# Fitting a minibinder to a rhodanese domain

A phenylalanine, its aromatic ring offered from a helix near several arginine side chains, marked the binding site on the target, a bacterial rhodanese domain-containing protein. Its partner was a minibinder of 65 residues arranged in three helices.

Target sequence: MSGVAAEIGNIEVGEVWNRLKSDPKSMLIDVRTRAEWAFVGLADLAEIGKTPVLIEWQVYPSNEIDPQFVKKLSDELANRGADLESDLFFVCRSGQRSFSAASVMAEAGYKSCHNVADGFEGPMDGDQHRGMIAGWKAKRLPWAQS

Starting binder sequence: SVTPEELKIQEELIRRAKEAYDEDDQKELKEVSKEIKEYYPKAKRKSLIFKLAEQIIHVIENGID

This is the structural model for those sequences.
């Protein structure tokens, strides 16, 4: 096989919800910034007995990829009882950071990494607004601001 | 620690930023962004939440997706 990066599939937010609800080993991995968690809000998984894993992919102010991302996430997954076979659903603002994060975790040996299509806020509409077309918020899945 | 006067300024800017973001008020987002950018280097001490308010503006302006 070539040295090509692992292939990462997109999964729709509604299916992510169903999988999180039905599979106790599955996890939602939110790779947005702390500022986004604070101001935009977080997926609310309380009714299914879960909390999102919160590990930033890119760090302020440089916007550089966190060189410790794989280690931080692997440690947190182990603390939560996950293993290399667990279904991991990566979410960010609209799908770009999470695709990259899913790819590096798959390269690190995690067998079931998926990108959450359209992310938490989704794409901009024609008036430069997010959360209107697609994504976690637009689909009215449970979420909360703190 | 943040003085009472600085805290009052920072809390008002935070409130405006959050409300503008929640209501998708692009005009107010631009106005509060300008005020935060102007004030930020002048603030001697910054609350954690105020630092995060500046960071959300950074996310918005740099198109981080």
């Amino acid at each position: 096989m070539s040295g090509v990066a692992a292939e990462i599939g997109n999964i729709e937010v509604g299916e992510v919800w169903n999988r999180l609800k039905s599979d106790p080993k599955s996890m939602l991995i939110d790779v947005r910034t702390r500022a986004e968690w604070a101001f935009v809000g977080l997926a609310d998984l309380a009714e299914i007995g879960k909390t999102p894993v919160l590990i930033e992919w890119q760090v302020y102010p440089s916007n550089e990829i966190d060189p410790q991302f794989v280690k931080k996430l692997s440690d947190e997954l182990a603390n939560r009882g996950a293993d290399l076979e667990s279904d991991l659903f990566f979410v960010c603002r609209s799908g770009q950071r999470s695709f990259s994060a899913a790819s590096v975790m798959a390269e690190a040996g995690y067998k079931s990494c998926h990108n959450v299509a359209d992310g938490f806020e989704g794409p901009m509409d024609g008036d430069q607004h997010r959360g209107m077309i697609a994504g976690w918020k637009a689909k009215r899945l449970p979420w909360a601001q703190s | 620690s943040v003085t009472p006067e600085e805290l009052k300024i920072q809390e008002e800017l935070i409130r405006r930023a959050k409300e503008a973001y929640d209501e998708d008020d692009q005009k107010e987002l631009k106005e509060v962004s300008k005020e935060i950018k102007e004030y930020y280097p002048k603030a001697k001490r910054k609350s954690l939440i105020f630092k995060l308010a500046e960071q959300i503006i950074h996310v918005i302006e740099n198109g981080i997706d």

All structures and outcomes here were computed, so each verdict reflects a predicted interface and not a measured affinity. Each mutant was made from the best design so far, the incumbent, and compared with it.

At the start, that phenylalanine, target F39, lay against binder K18 from helix 1 and binder A53 and I56 from helix 3. Helix 3 also met target R34, A35, E36, Y60 and N63, while the binder's C-terminal tail reached target R93, S94, Q96, R97 and R130.

## The tail and the edge of helix 3

The swap I64->Q had a strongly unfavorable effect on predicted binding. In the binder's tail, I64 had rested against target R97 and made a backbone hydrogen bond to target R93. The glutamine mutant could not be placed reliably on the target. A nonpolar side chain may have suited the hydrocarbon stem of R97 better than an amide did, helping to hold the tail in position.

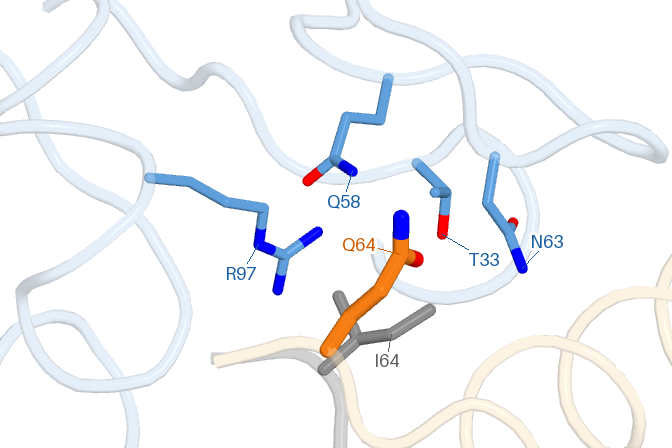
The I64->Q swap, with the old side chain in gray, the new one in orange, and target T33, Q58, N63 and R97 in blue. In every panel, a dashed line is a polar contact in that particular model; the text follows the consensus of the predictions, so the two can differ.

Mutant L48->F, modelled against the target, showed essentially no change in affinity. Binder L48, in helix 3, had only grazed target R34, whereas the larger ring lay against it. The closer contact brought no evident advantage, and leucine stayed.

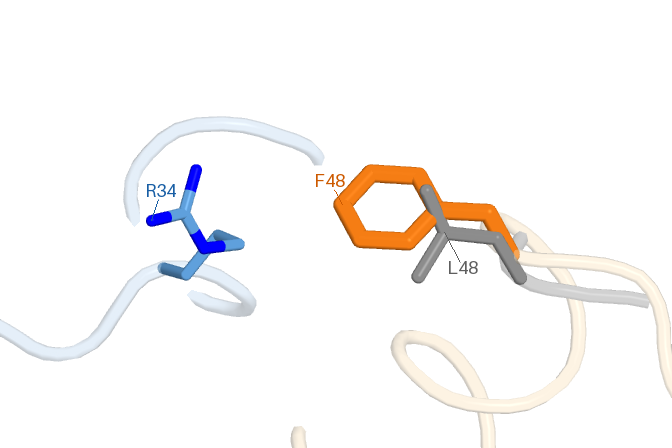
The L48->F swap beside target R34.

## Helices 1 and 2

Once K18->V was in the sequence, predicted affinity was lower. Binder K18 had extended from helix 1 to lie against target F39, and with valine the complex had no dependable arrangement. Lysine's long hydrocarbon segment can cover an aromatic ring. Valine probably lacked that reach, and its branching near the backbone is also less suited to a helix.

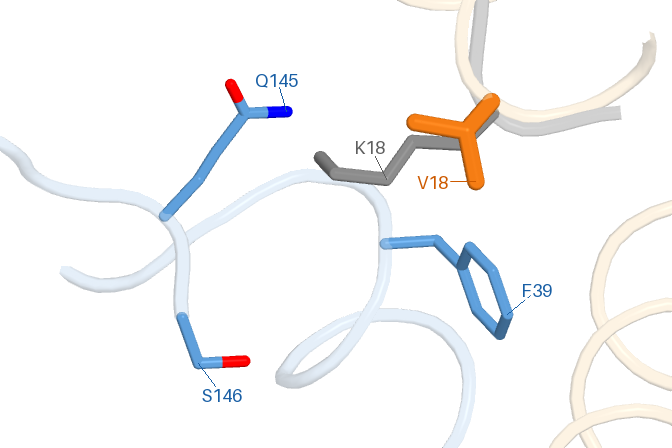
The K18->V swap with target F39, Q145 and S146.

The computed verdict on K18->T was that binding worsened. Again the lysine that had met target F39 was gone, and the binder's placement became uncertain. Threonine is polar but shares valine's short, branched shape, which suggested that polarity alone could not replace lysine's length or charge. K18 was retained.

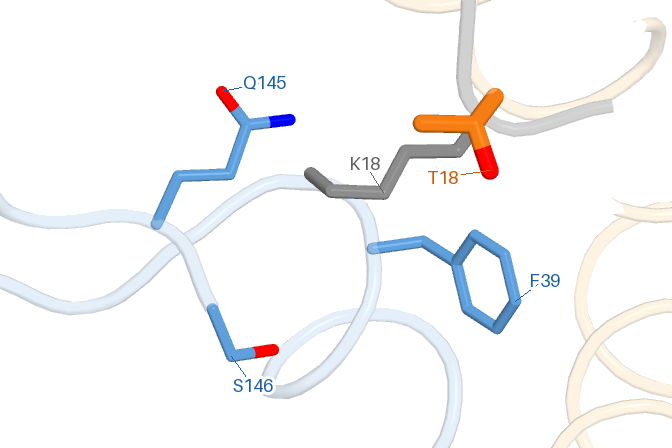
The K18->T swap with target F39, Q145 and S146.

The effect of Q26->R was predicted to be unfavorable for binding. Binder Q26, in helix 2, had made only glancing contact with target Q128, yet the arginine mutant yielded no trustworthy model of the complex. So slight a contact did not explain the loss.

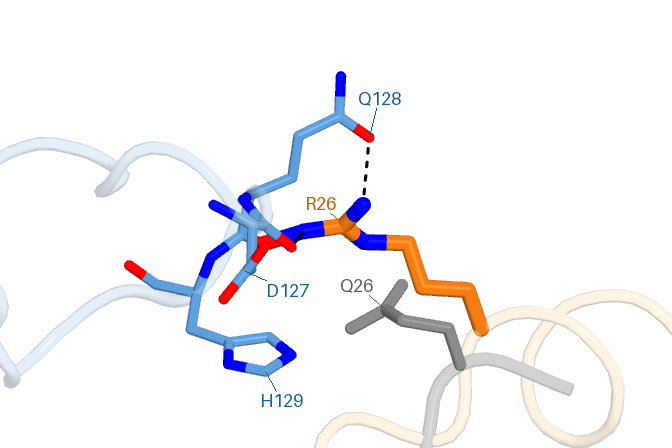
The Q26->R swap with target D127, Q128 and H129.

## The C-terminal end and the target's arginines

Mutant D65->R, assessed against the target, showed a loss in predicted affinity. The binder's terminal aspartate had formed a salt bridge with target R130, a hydrogen bond to S94, and backbone hydrogen bonds with Q96 and R97. With arginine, no binding geometry could be assigned with confidence. Reversing the charge presumably turned attraction into repulsion in this basic patch.

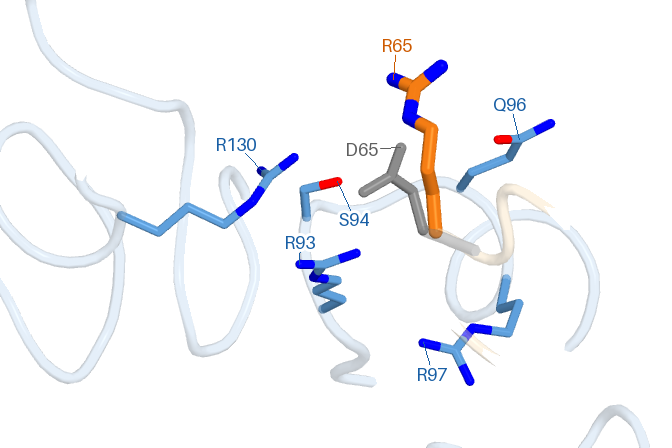
The D65->R swap among target R93, S94, Q96, R97 and R130.

With V59->K in place, affinity was expected to be lower. Binder V59, in helix 3, had sat against target E36. Although lysine can pair with glutamate, the mutant found no well-defined position on the target. A long, charged side chain may have fitted poorly where a compact, nonpolar one had been. The starting design remained the incumbent.

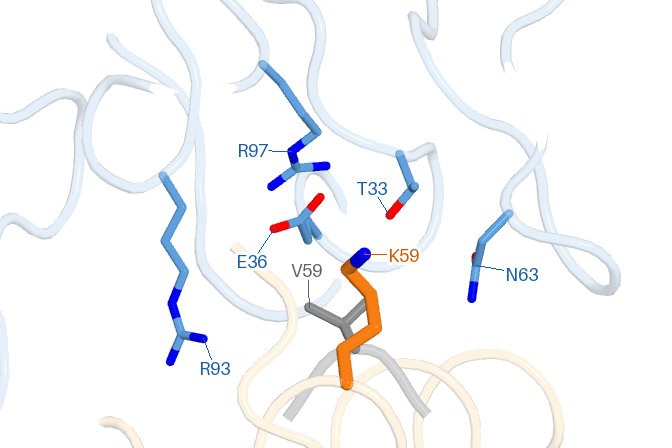
The V59->K swap with target T33, E36, N63, R93 and R97.

## Helix 1 and its following loop

For I14->A, the verdict was improved predicted binding. Both the old isoleucine and the new alanine in binder helix 1 only brushed target F39, but elsewhere binder Q55 gained a contact with target A35. Removing bulk may have let the helices settle differently against the target, though the contact at position 14 itself offered no explanation. This mutant became the incumbent.

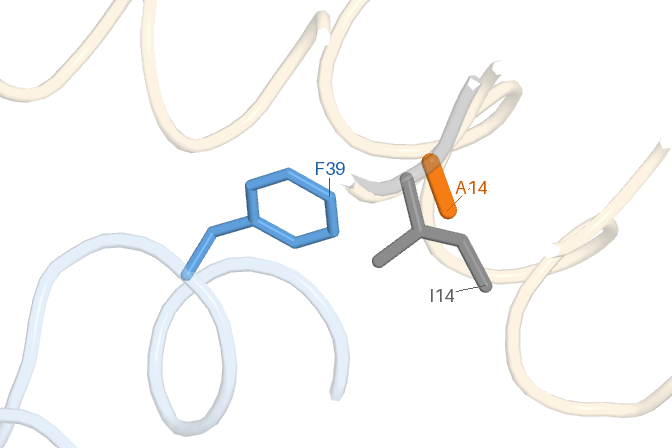
The I14->A swap beside target F39.

The swap D24->G was roughly neutral for computed binding. In the loop after helix 1, binder D24 had leaned on target H129, and glycine made a backbone hydrogen bond to that residue instead. Binder Y21 gained contact with target E121 and binder Q26 engaged target Q128, but the contact between binder Q55 and target A35 disappeared. The changes apparently balanced, and D24 stayed.

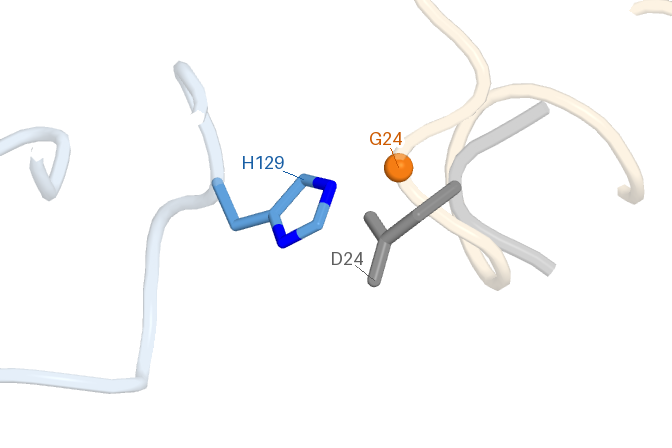
The D24->G swap beside target H129.

## The middle of helix 3

Mutant I56->F, modelled against the target, showed a large gain in affinity. Binder I56 had touched target A35, E36 and F39, whereas phenylalanine covered A35, F39 and V40. Binder I49 also came against target F39, and binder Y21 against target E121. The broad aromatic ring probably filled this hydrophobic patch more completely. The swap joined I14->A in the incumbent.

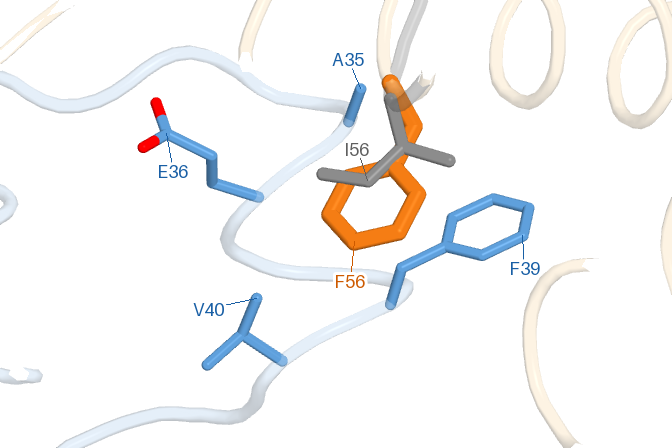
The I56->F swap with target A35, E36, F39 and V40.

Once F56->V was introduced, predicted affinity was far lower. Valine kept contact with target A35 and F39 but did not reach V40. Packing was also lost between binder Y21 and target E121, and between binder L52 and target R34. Added contact from binder E54 to target Y60 and a salt bridge from binder D65 to target R93 did not compensate. Since both branched aliphatic residues ranked well below phenylalanine, position 56 seemed to need size or aromatic shape as well as hydrophobicity. F56 was kept.

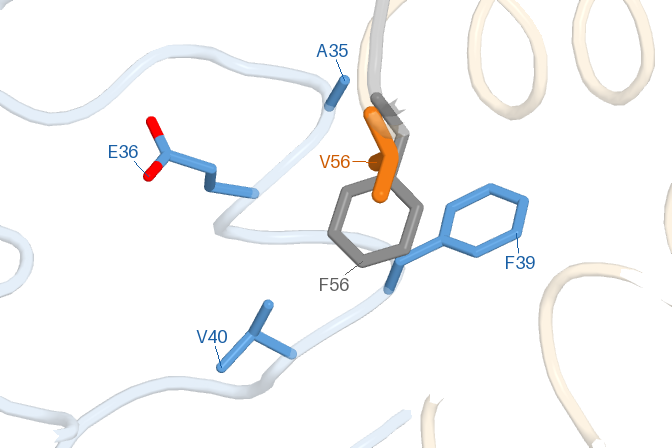
The F56->V swap with target A35, E36, F39 and V40.

## The loop and helix facing target H129 and F39

The verdict on D24->G, now in the binder carrying F56, was that predicted binding held about steady. Aspartate had rested on target H129, while glycine merely skimmed target D127, Q128 and H129. Binder E23 and Q26 picked up contacts with that target loop, and binder D65 switched its salt bridge from target R130 to R93. Binder Y21 lost its contact with target V40, and binder D22 its hydrogen bond to target Q145. With no net benefit, the swap was set aside.

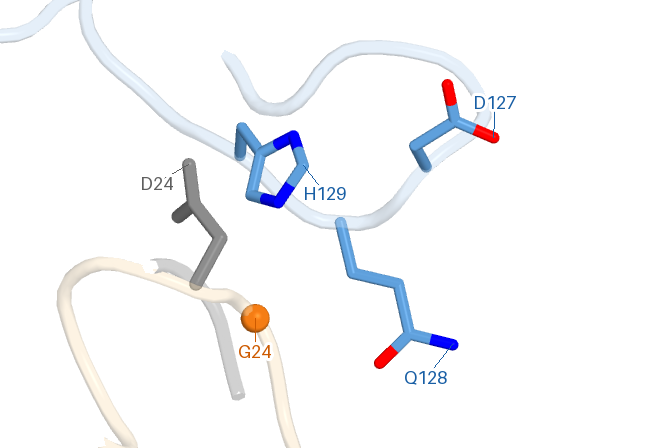
The D24->G swap with target D127, Q128 and H129.

The swap A17->L had a favorable effect on predicted binding. Binder A17, in helix 1, had made no consistent contact with the target, but leucine reached F39. Binder F56 also gained contact with target E36. The longer nonpolar side chain likely helped enclose the target's ring between helices 1 and 3. This mutant became the incumbent, carrying A14, L17 and F56.

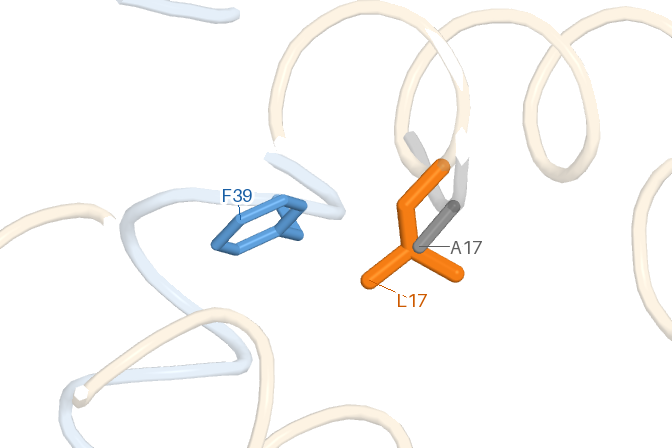
The A17->L swap beside target F39.

## The polar rim

Mutant D65->F, assessed against the target, showed a loss in computed affinity. The ring lay against target Q96 and R130, but the aspartate's salt bridge to R130 was gone, and the residue's backbone hydrogen bonds shifted from target Q96 and R97 to R93 and S94. Together with the arginine result, this suggested that the patch favored a negative side chain over a bulkier one lacking that charge. D65 stayed.

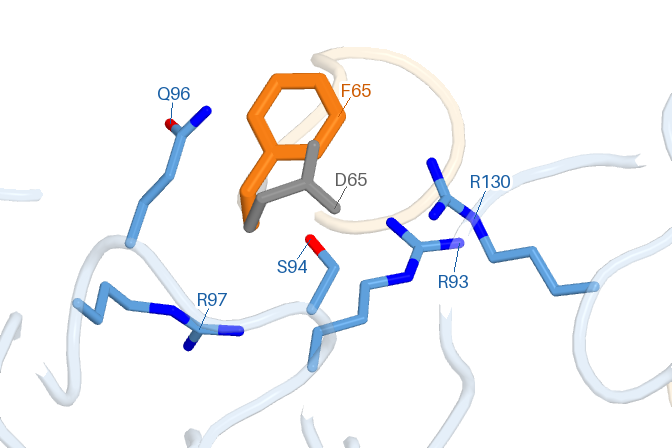
The D65->F swap among target R93, S94, Q96, R97 and R130.

With K18->R in the sequence, expected affinity was essentially unchanged. In this incumbent, binder K18 touched target F39 and Q145 and hydrogen-bonded to the backbone of S146. Arginine preserved the F39 contact and bonded to the backbones of target A38 and S146. Unlike valine and threonine, it shares lysine's length and positive charge, which plausibly explained the tolerance. The incumbent kept lysine.

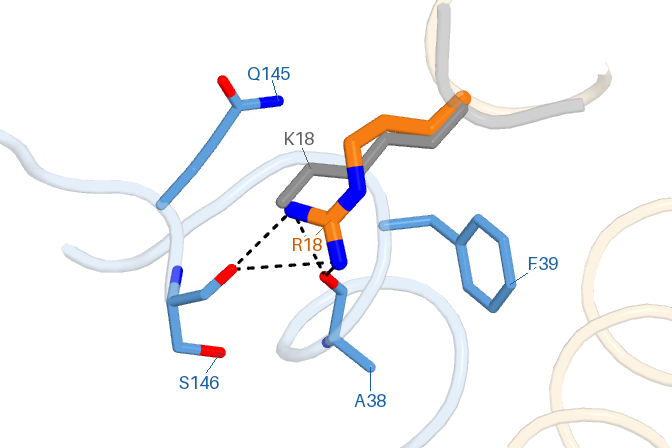
The K18->R swap with target A38, F39, Q145 and S146.

For D24->G in the binder carrying L17, the computed verdict was steady binding. Binder D24 now both touched and hydrogen-bonded to target H129, whereas glycine scarcely met it. The swap was not adopted, and its neutrality in each background implied that this side chain contributed little overall.

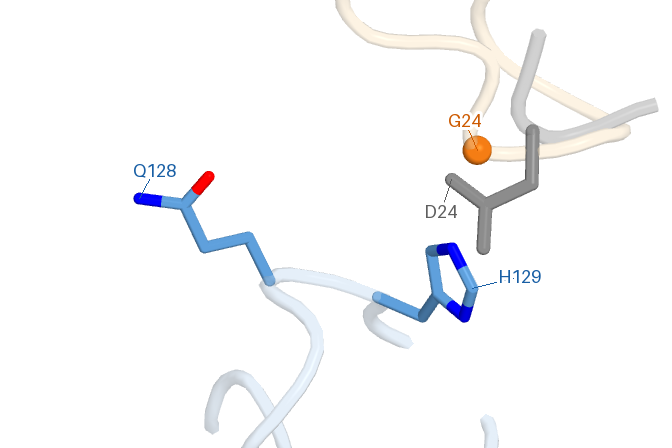
The D24->G swap with target Q128 and H129.

The effect of D22->Q was about neutral for predicted binding. In helix 1, binder D22 had hydrogen-bonded to target Q145. The longer glutamine lay against Q145 and bonded to the backbone of target F39 and V40. One polar arrangement seemed to serve as well as the other, and the incumbent stood.

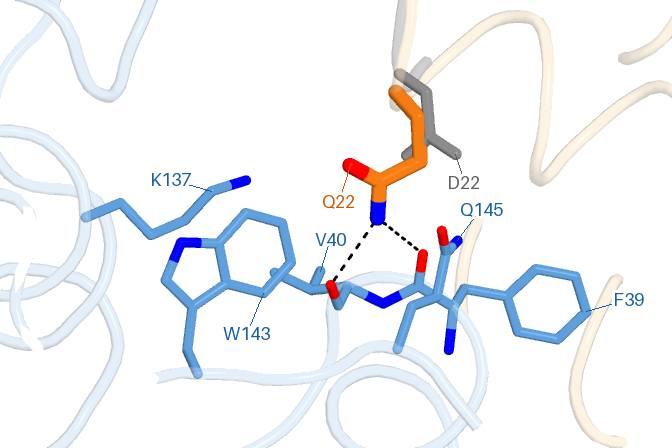
The D22->Q swap with target F39, V40, K137, W143 and Q145.

## The whole interface

The best design combined I14->A/A17->L/I56->F. It ranked far above the start in predicted binding, and its interface was modelled with confidence.

Final binder sequence: SVTPEELKIQEELARRLKEAYDEDDQKELKEVSKEIKEYYPKAKRKSLIFKLAEQFIHVIENGID

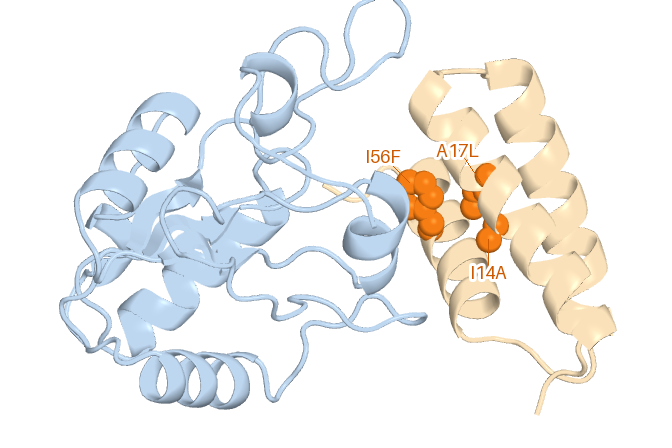
The final complex, with the target in pale blue, the binder in pale orange, and side chains that differ from the start as orange spheres.

Above all, the predictions favored a hydrophobic enclosure for target F39 and its neighbors A35 and V40. On the binder, this meant an aromatic ring at position 56, leucine at 17 and a small residue at 14, with I49 and A53 also lining the site. Position 18 did best with a long, positively charged side chain, either lysine or arginine.

Toward the C-terminus, the predictions favored nonpolar V59 and I64, and an acidic residue at 65 facing target R130. Binder Y21 hydrogen-bonded to target R93 and E121, and binder E54, Q55 and H58 gathered around target Y60, although no swap tested these positions. Binder positions 22, 24 and 48 tolerated the alternatives tried.

The changes to avoid, on these predictions, were smaller aliphatic residues at binder position 56, short branched residues at 18, arginine at 26, lysine at 59, glutamine at 64, and loss of the acidic side chain at 65.